# A nanobody against rubrerythrin, substitution by substitution

## The starting design

The target is rubrerythrin from Desulfuromonadia, possibly a single domain of the protein, and the binder is a nanobody (VHH). All structures and binding outcomes here are computed predictions, with no assay behind them. Numbering runs sequentially along each chain and follows no antibody scheme.

Target sequence: MSIDLQQAIRNSIQTEKSAMDFYLAGAAYLKDQGARRMFELLAAEEREHAGHYYRIYQGTDIPSLEAFLDAPPDAGSSWLATMRRVIDDSFTEKEALELAMLKEKKLAEFLAGTAAQIADPAVREVFELNARETHNHYLLIEAEYARIMGMVDESDMDAFVRE

Starting nanobody: QVKLEESGGGSVQAGGSLRLSCAASGHTFSDAAFGWFRQVPGKEREGVARIIDEEDYKWYADSVRDRFTISQDNAKNTVYLQMNSLKLEDTAIYYCTLVADDPRNPGELTRVWGQGTQVTVSS

Modelled complex:
């Protein structure tokens, strides 16, 4: 099965922009300082991931990656729309972290699947790298989620101590 | 305009079950965040369950986890709340709600509430 590699790269740049905007919107919503700082860090890492794709992108519709990433959020962004649908008075930080974990898990699986279809080793390595880093994002968020859940029961925080 | 119609409320003895339904009309809602909230008169409304079916995402309040199940039937634009092992403290008015992008104004959100349906649990 072959794919249009330049279109796949372009779509991935757009996804990283959407993920960056998602984390910035979530960071503005979160009240827990640790969770907020984590989302800000993840937004910065999405910029770096976009750079990985941009270096192998041959299209001309993004003359400056920084200008593209710094532009206002795209109204059609599915990541950002999903976060905005859950931000309100009735939503908890727990729900925001669960949504972030889900989005990262689904993206990591998608990128790994896409990498498996890429014959060009240089392009495949970029998708594989970003798939691994996306999975690491999931693990980071999962750890923060467990910490916040432990604030309800302090004994749950000890579950992460290696024995 | 989007409208939500709840049904399935009523009276039941503790330990019993009820299934609430919420039918949406007006728009395609595959990307909506549907939810159930409940309110005891004189108290703050609280979230009970939420589903974003497109994302394969479900959330439950700790007080109902493992007893309530939310689900969505996209063919009927309907969301359900299966409530098992009902307790006296589950007595409340249950409201269906959704949040979705407004198709006429992308990026703007629409939130809609149903009129509510009474659930009464007795000993």
């Amino acid at each position: 099965m072959s794919i249009d590699l330049q279109q796949a790269i372009r779509n991935s740049i757009q996804t990283e922009k959407s993920a960056m905007d998602f984390y910035l919107a979530g960071a503005a919503y979160l009240k827990d300082q640790g969770a907020r700082r984590m989302f800000e860090l993840l937004a910065a890492e999405e910029r770096e991931h976009a750079g990985h794709y941009y270096r192998i992108y041959q299209g001309t519709d993004i003359p400056s990656l920084e200008a593209f990433l710094d532009a206002p959020p795209d109204a059609g962004s599915s990541w950002l729309a999903t976060m905005r649908r859950v931000i309100d008075d009735s939503f908890t930080e727990k729900e925001a972290l669960e949504l972030a974990m889900l989005k990262e898990k689904k993206l990591a699986e998608f990128l790994a699947g896409t990498a498996a279809q890429i014959a060009d080793p240089a392009v495949r390595e970029v998708f594989e790298l970003n798939a691994r880093e996306t999975h690491n994002h999931y693990l980071l968020i999962e750890a923060e989620y467990a910490r916040i859940m432990g604030m309800v029961d302090e004994s749950d925080m000890d579950a992460f101590v290696r024995e | 305009q989007v409208k939500l119609e709840e049904s399935g409320g009523g009276s039941v003895q503790a330990g019993g079950s009820l299934r609430l339904s919420c039918a949406a009309s007006g728009h395609t809602f595959s990307d909506a965040a549907f939810g159930w909230f409940r309110q005891v008169p004189g108290k703050e409304r609280e979230g009970v369950a939420r589903i974003i079916d497109e994302e394969d995402y479900k959330w439950y309040a700790d007080s109902v986890r493992d007893r309530f199940t939310i689900s969505q039937d996209n063919a009927k634009n309907t969301v359900y709340l299966q409530m098992n092992s009902l307790k006296l403290e589950d007595t409340a008015i249950y409201y269906c709600t959704l949040v979705a992008d407004d198709p006429r104004n992308p990026g703007e959100l629409t939130r809609v509430w149903g009129q509510g349906t009474q659930v009464t649990v007795s000993s």

The nanobody sits across two helical stretches of the target and the loop between them. In CDR2, R50 forms a salt bridge with target E95 and rests against F91, while Y57 lies on target E98 and L102. Binder E55 pairs with target K103 and K106 and hydrogen-bonds to T82, and W59 leans on target E95.

CDR1 contributes a backbone hydrogen bond from D31 to target R85. In CDR3, V99 meets target R85, L109 meets target R84, and R111 pairs with target D88. From the framework, F37 touches target S90 and D62 pairs with target K94.

This design is the first reference. Each variant is built on the reference, the best design so far, and compared with it. Substitutions are always in the binder.

## Position 57 and the CDR3 loop

Y57W + L109W puts tryptophan in both CDR2 and CDR3. Y57 hydrogen-bonds to target E98 and lies against E98 and L102, while L109 rests on target R84. Predicted binding is weaker, and the reference stays. The variant has no reliable placement on the target, so its contacts cannot be read. An indole may be too bulky at either site, but the two effects cannot be separated.

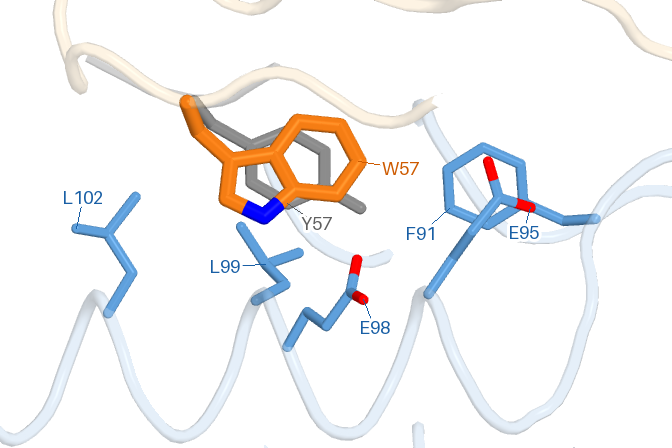
Y57W overlaid on the earlier pose near target F91, E95, E98, L99 and L102, with the old side chain gray, the new one orange and target residues blue. In every panel, a dashed line is a polar contact in that particular model; a bond that most other predictions lack is treated as absent in the text.

G107S + R111K changes CDR3 alone. G107 only grazes target A75 and R84, whereas R111 forms a salt bridge with target D88. The modelled interface improves greatly, and this variant becomes the reference. S107 just brushes target A75, and K111 keeps its charge but makes only faint contact with target D88. Elsewhere, binder Y57 gains a hydrogen bond and close contact with target E95 while no longer resting on E98. Framework R65 gains a salt bridge to target E98, and binder D31 loses its backbone bond to target R85. The benefit may come from this resettling of the interface, and neither substitution can be credited alone.

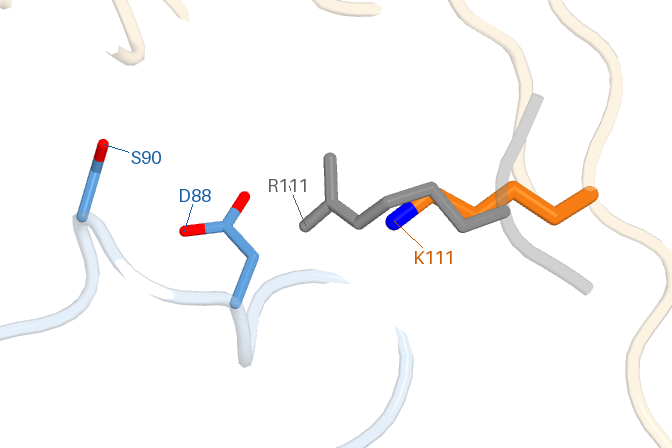
R111K beside target D88 and S90.

## Charged contacts in CDR1 and CDR2

D31T replaces a CDR1 aspartate that, in the current reference, forms a salt bridge with target R85. Predicted affinity decreases sharply, and D31 is kept. No dependable binding pose emerges. Threonine can hydrogen-bond but has no charge to offer the arginine, so the lost ion pair is the likely cause.

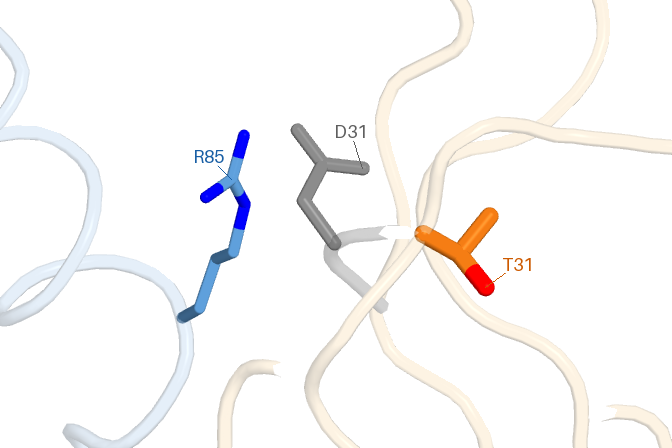
D31T overlaid on the earlier pose, next to target R85.

R50Q alters a CDR2 arginine that now lies against target V86 and forms salt bridges with D88 and E95. This variant ranks far lower and is set aside. Its position on the target is uncertain. Glutamine is shorter and neutral, and probably cannot replace a positive group that links acidic residues on the target's loop and helix.

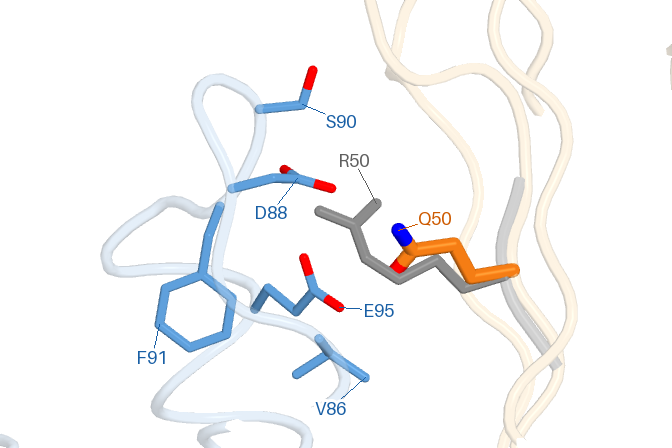
R50Q overlaid on the earlier pose among target V86, D88, S90, F91 and E95.

## The helix face from E95 to L102 and its neighbours

Y57H + D101E combines a smaller ring with a longer acid. Y57 hydrogen-bonds to target E95 and covers E95, L99 and L102, while D101 in CDR3 pairs with target R85. The combination is predicted to be very harmful, leaving the reference unchanged. The model finds no convincing way to dock it. Histidine may cover the leucines poorly, or glutamate may misplace the charge meant for R85, or both.

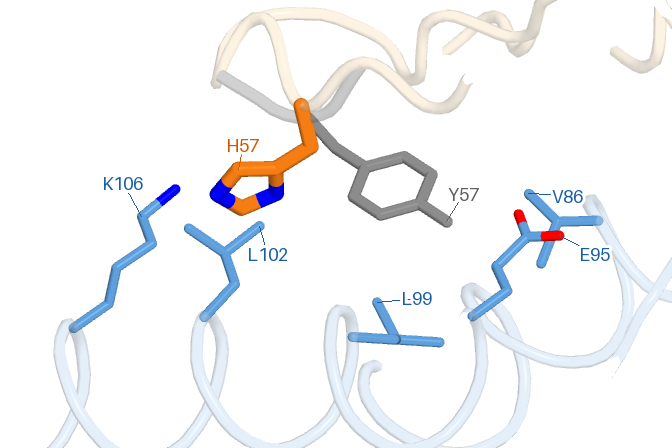
Y57H overlaid on the earlier pose, with target V86, E95, L99, L102 and K106.

Y57F + V99T removes a hydroxyl at one position and adds one at another. Y57 has the contacts just described, and V99 sits against target R85. Predicted binding is stronger, and both substitutions are carried forward. F57 gives up the hydrogen bond but lies across target E95, E98, L99 and L102, and T99 maintains the contact with R85. A phenyl ring plausibly suits a surface made of leucines and the carbon stems of glutamates. Threonine keeps valine's shape while adding polarity near a charged group. Either could account for the gain.

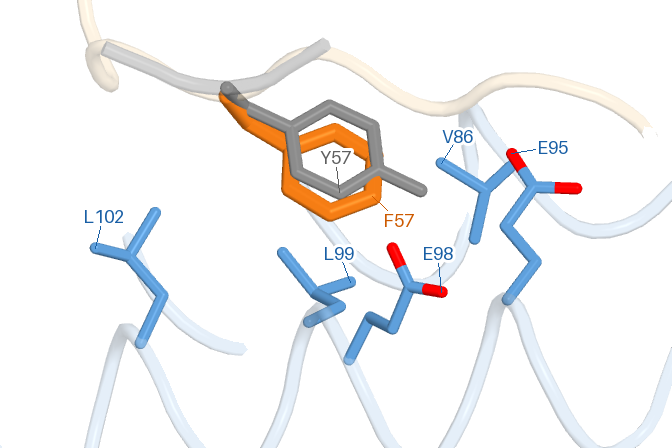
Y57F with target V86, E95, E98, L99 and L102.

I52Y + F57R enlarges I52, which makes only glancing contact with target T82 and V86, and puts a charge in place of the ring covering target E95, E98, L99 and L102. The modelled interface deteriorates badly, so neither is kept. There is no trustworthy pose to inspect. Arginine might seem a match for the glutamates, but it may serve the leucines poorly, and tyrosine may not fit at position 52.

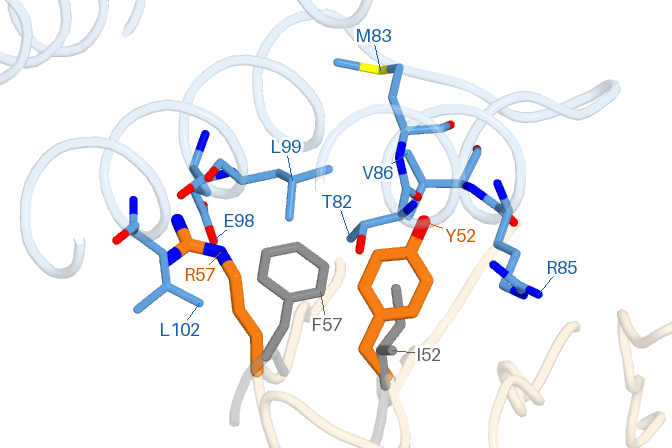
I52Y + F57R overlaid on the earlier pose, with target T82, M83, R85, V86, E98, L99 and L102.

R50F + F57H again changes the ring on that helix face. It also replaces R50, which pairs with target D88 and E95, lies against V86 and hydrogen-bonds to the V86 backbone. Predicted affinity decreases steeply, and the reference holds. The complex cannot be modelled with confidence. As with R50Q, losing the positive charge could be enough to explain this, so the variant says little about histidine itself.

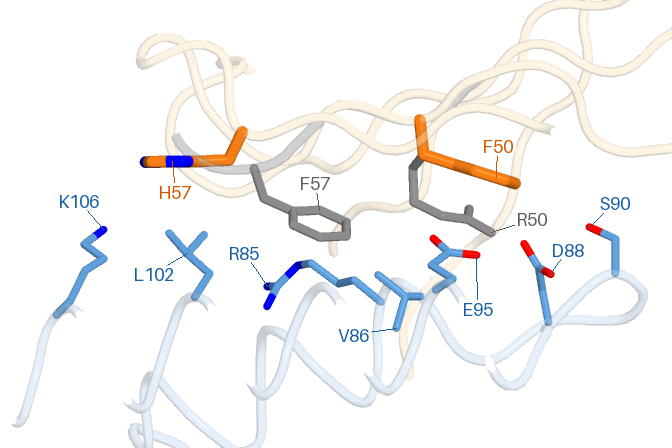
R50F + F57H overlaid on the earlier pose, with target R85, V86, D88, S90, E95, L102 and K106.

## Along the rim of the interface

D53P introduces proline at a CDR2 position with no consistent target contact. It is predicted to be harmless but brings no clear gain, so D53 stays. The proline also stays clear of the target. A backbone hydrogen bond that the reference makes between binder S107 and target R84 disappears, with little apparent cost. The loop seems to tolerate a more rigid residue here.

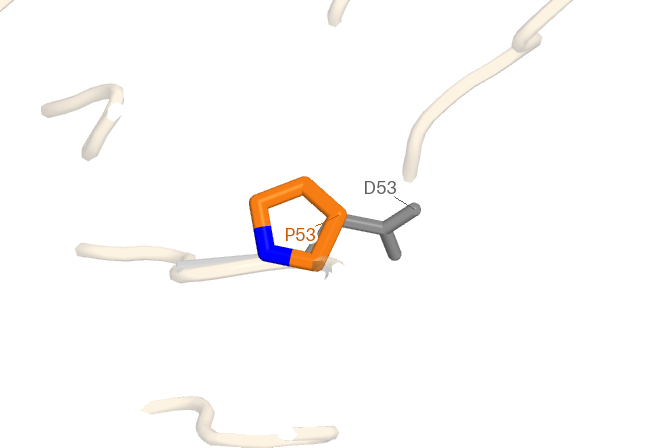
D53P, with no target residue near enough to draw.

L109V shortens the CDR3 side chain that rests on target R84. Predicted affinity increases, and the variant becomes the reference. V109 still lies against R84, so the contacts offer no clear explanation. A compact, beta-branched side chain may fit the arginine more neatly or steady the loop. That would agree with the earlier result for tryptophan here, although that variant also changed position 57.

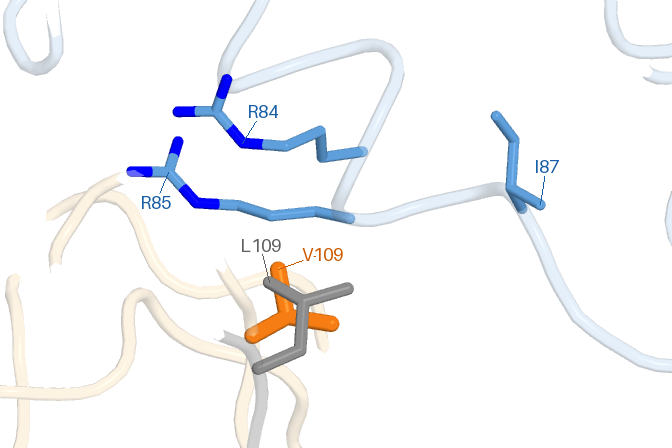
L109V near target R84, R85 and I87.

F34V + D56G trims two side chains. F34 in CDR1 has no lasting contact with the target, and D56 in CDR2 only skims target L102 and K106. The variant ranks lower and is dropped. Neither new residue engages the target consistently, and the nanobody adopts a different pose. Losing the phenylalanine may weaken internal support for the loops, or glycine may loosen CDR2.

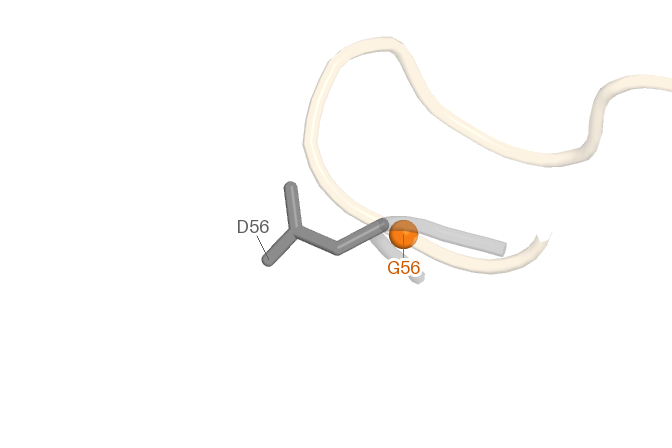
D56G with the old binder overlaid on the new pose, and no target residue near enough to draw.

S30N exchanges one small polar residue for another at a CDR1 position that does not regularly meet the target. Predicted binding is essentially unchanged, and S30 is retained. Asparagine makes no stable contact either, which probably explains why the exchange matters so little.

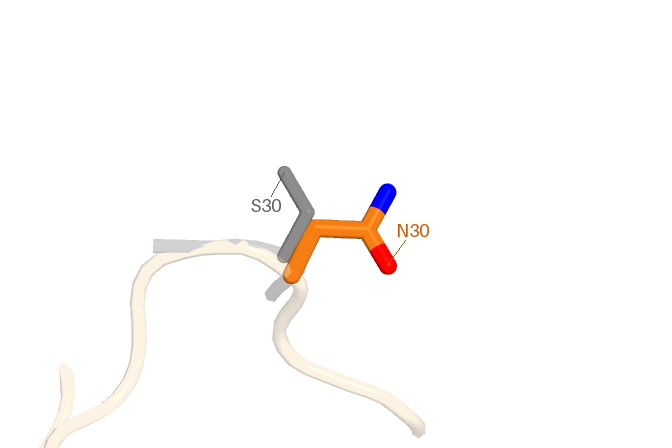
S30N, shown without target residues because none is close enough.

N105D adds a negative charge in CDR3, where N105 has no persistent target contact. The modelled interface deteriorates markedly, and the substitution is rejected. D105 also stays off the target, while binder R50 loses a hydrogen bond it makes to target S90 in the reference. These contacts hardly explain so large a drop. The extra charge might disturb a loop that already carries several acidic residues.

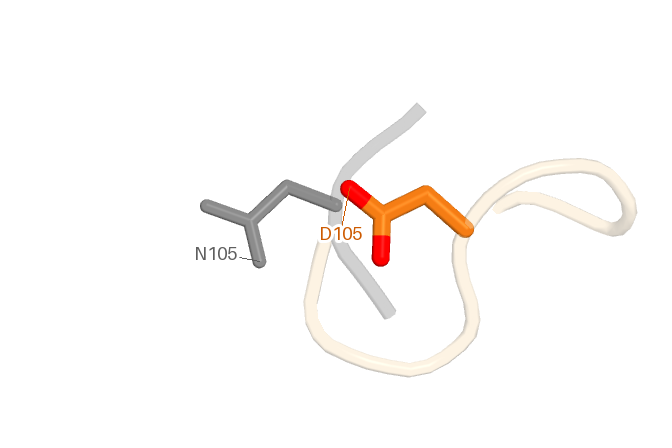
N105D, with no target residue within drawing range.

## Around target R85 and V86

A33V + R50N enlarges A33, which sits against target R85, and shortens R50. The arginine pairs with target D88 and E95, hydrogen-bonds to S90 and the V86 backbone, and lies along V86. Predicted binding is much weaker, so the reference is unchanged. No well-defined pose results. Asparagine presumably lacks both the reach and the charge for this network, and any crowding from valine cannot be judged separately.

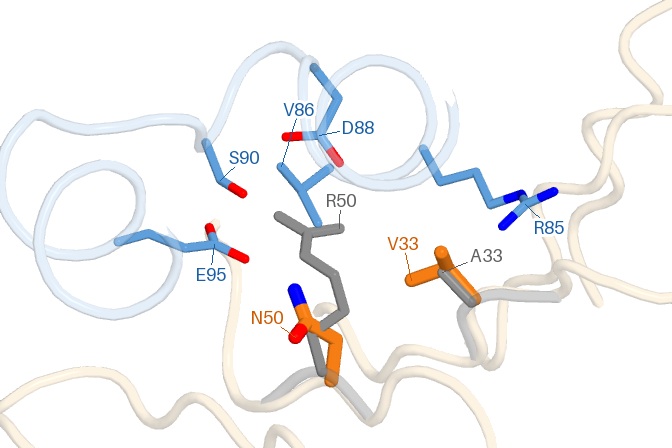
A33V + R50N overlaid on the earlier pose, with target R85, V86, D88, S90 and E95.

R50I + I52F puts a hydrophobic side chain in place of that same arginine and an aromatic ring in place of I52, which lightly touches target T82 and V86. The pair is predicted to be severely harmful and is not adopted. The nanobody's placement is again unresolved. Isoleucine could meet target V86 but offers nothing to D88 or E95, consistent with every other replacement of R50. Phenylalanine's share of the loss is unknown.

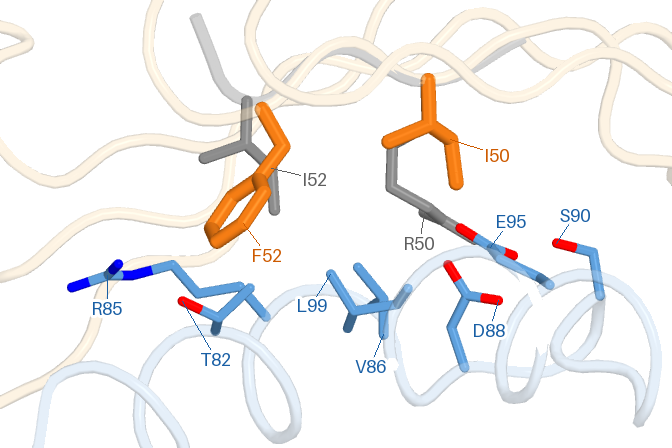
R50I + I52F overlaid on the earlier pose, with target T82, R85, V86, D88, S90, E95 and L99.

## The resulting complex

The best design overall carries Y57F + V99T + G107S + L109V + R111K.

Final nanobody: QVKLEESGGGSVQAGGSLRLSCAASGHTFSDAAFGWFRQVPGKEREGVARIIDEEDFKWYADSVRDRFTISQDNAKNTVYLQMNSLKLEDTAIYYCTLTADDPRNPSEVTKVWGQGTQVTVSS

It ranks far higher than the start, and its predicted interface is moderately confident. In this model, binder K111 forms a salt bridge with target D88, and the backbones of binder P106 and S107 hydrogen-bond to target R84.

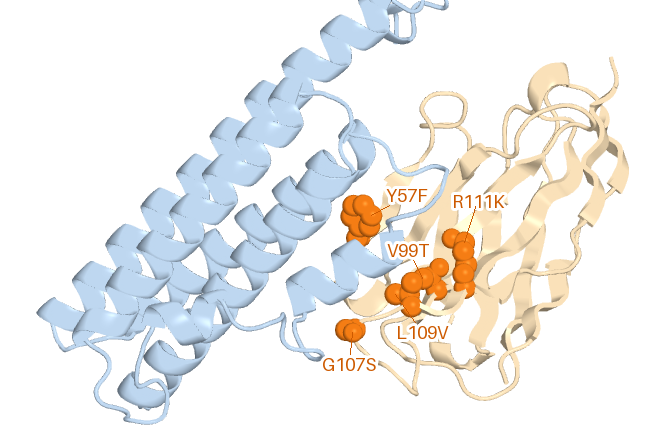
The whole final complex, with the target pale blue, the binder pale orange and side chains that differ from the start as orange spheres.

## What this target wants from a binder

The predictions favor matched charges around the target's loop. Arginine at binder position 50 links target D88 and E95, and every variant lacking it ranks far lower. Target R85 favors aspartate at binder position 31, and is also met by D101, A33 and T99. Binder E55, D62, R65 and K111 pair with target K103, K94, E98 and D88, respectively.

Over target L99 and L102, the predictions favor phenylalanine at position 57, with tyrosine also workable. Against target R84, they prefer valine to leucine at position 109. Serine at 107 and lysine at 111 are supported only as a pair, as are F57 and T99.

The clearest changes to avoid are neutralizing R50 or D31 and placing aspartate at 105. Tryptophan, histidine or arginine at 57, aromatic residues at 52, and F34V + D56G also look unfavorable, though each is seen only in combination. Positions 30 and 53 tolerate the substitutions tried, but distance from the target does not by itself make a position safe to change.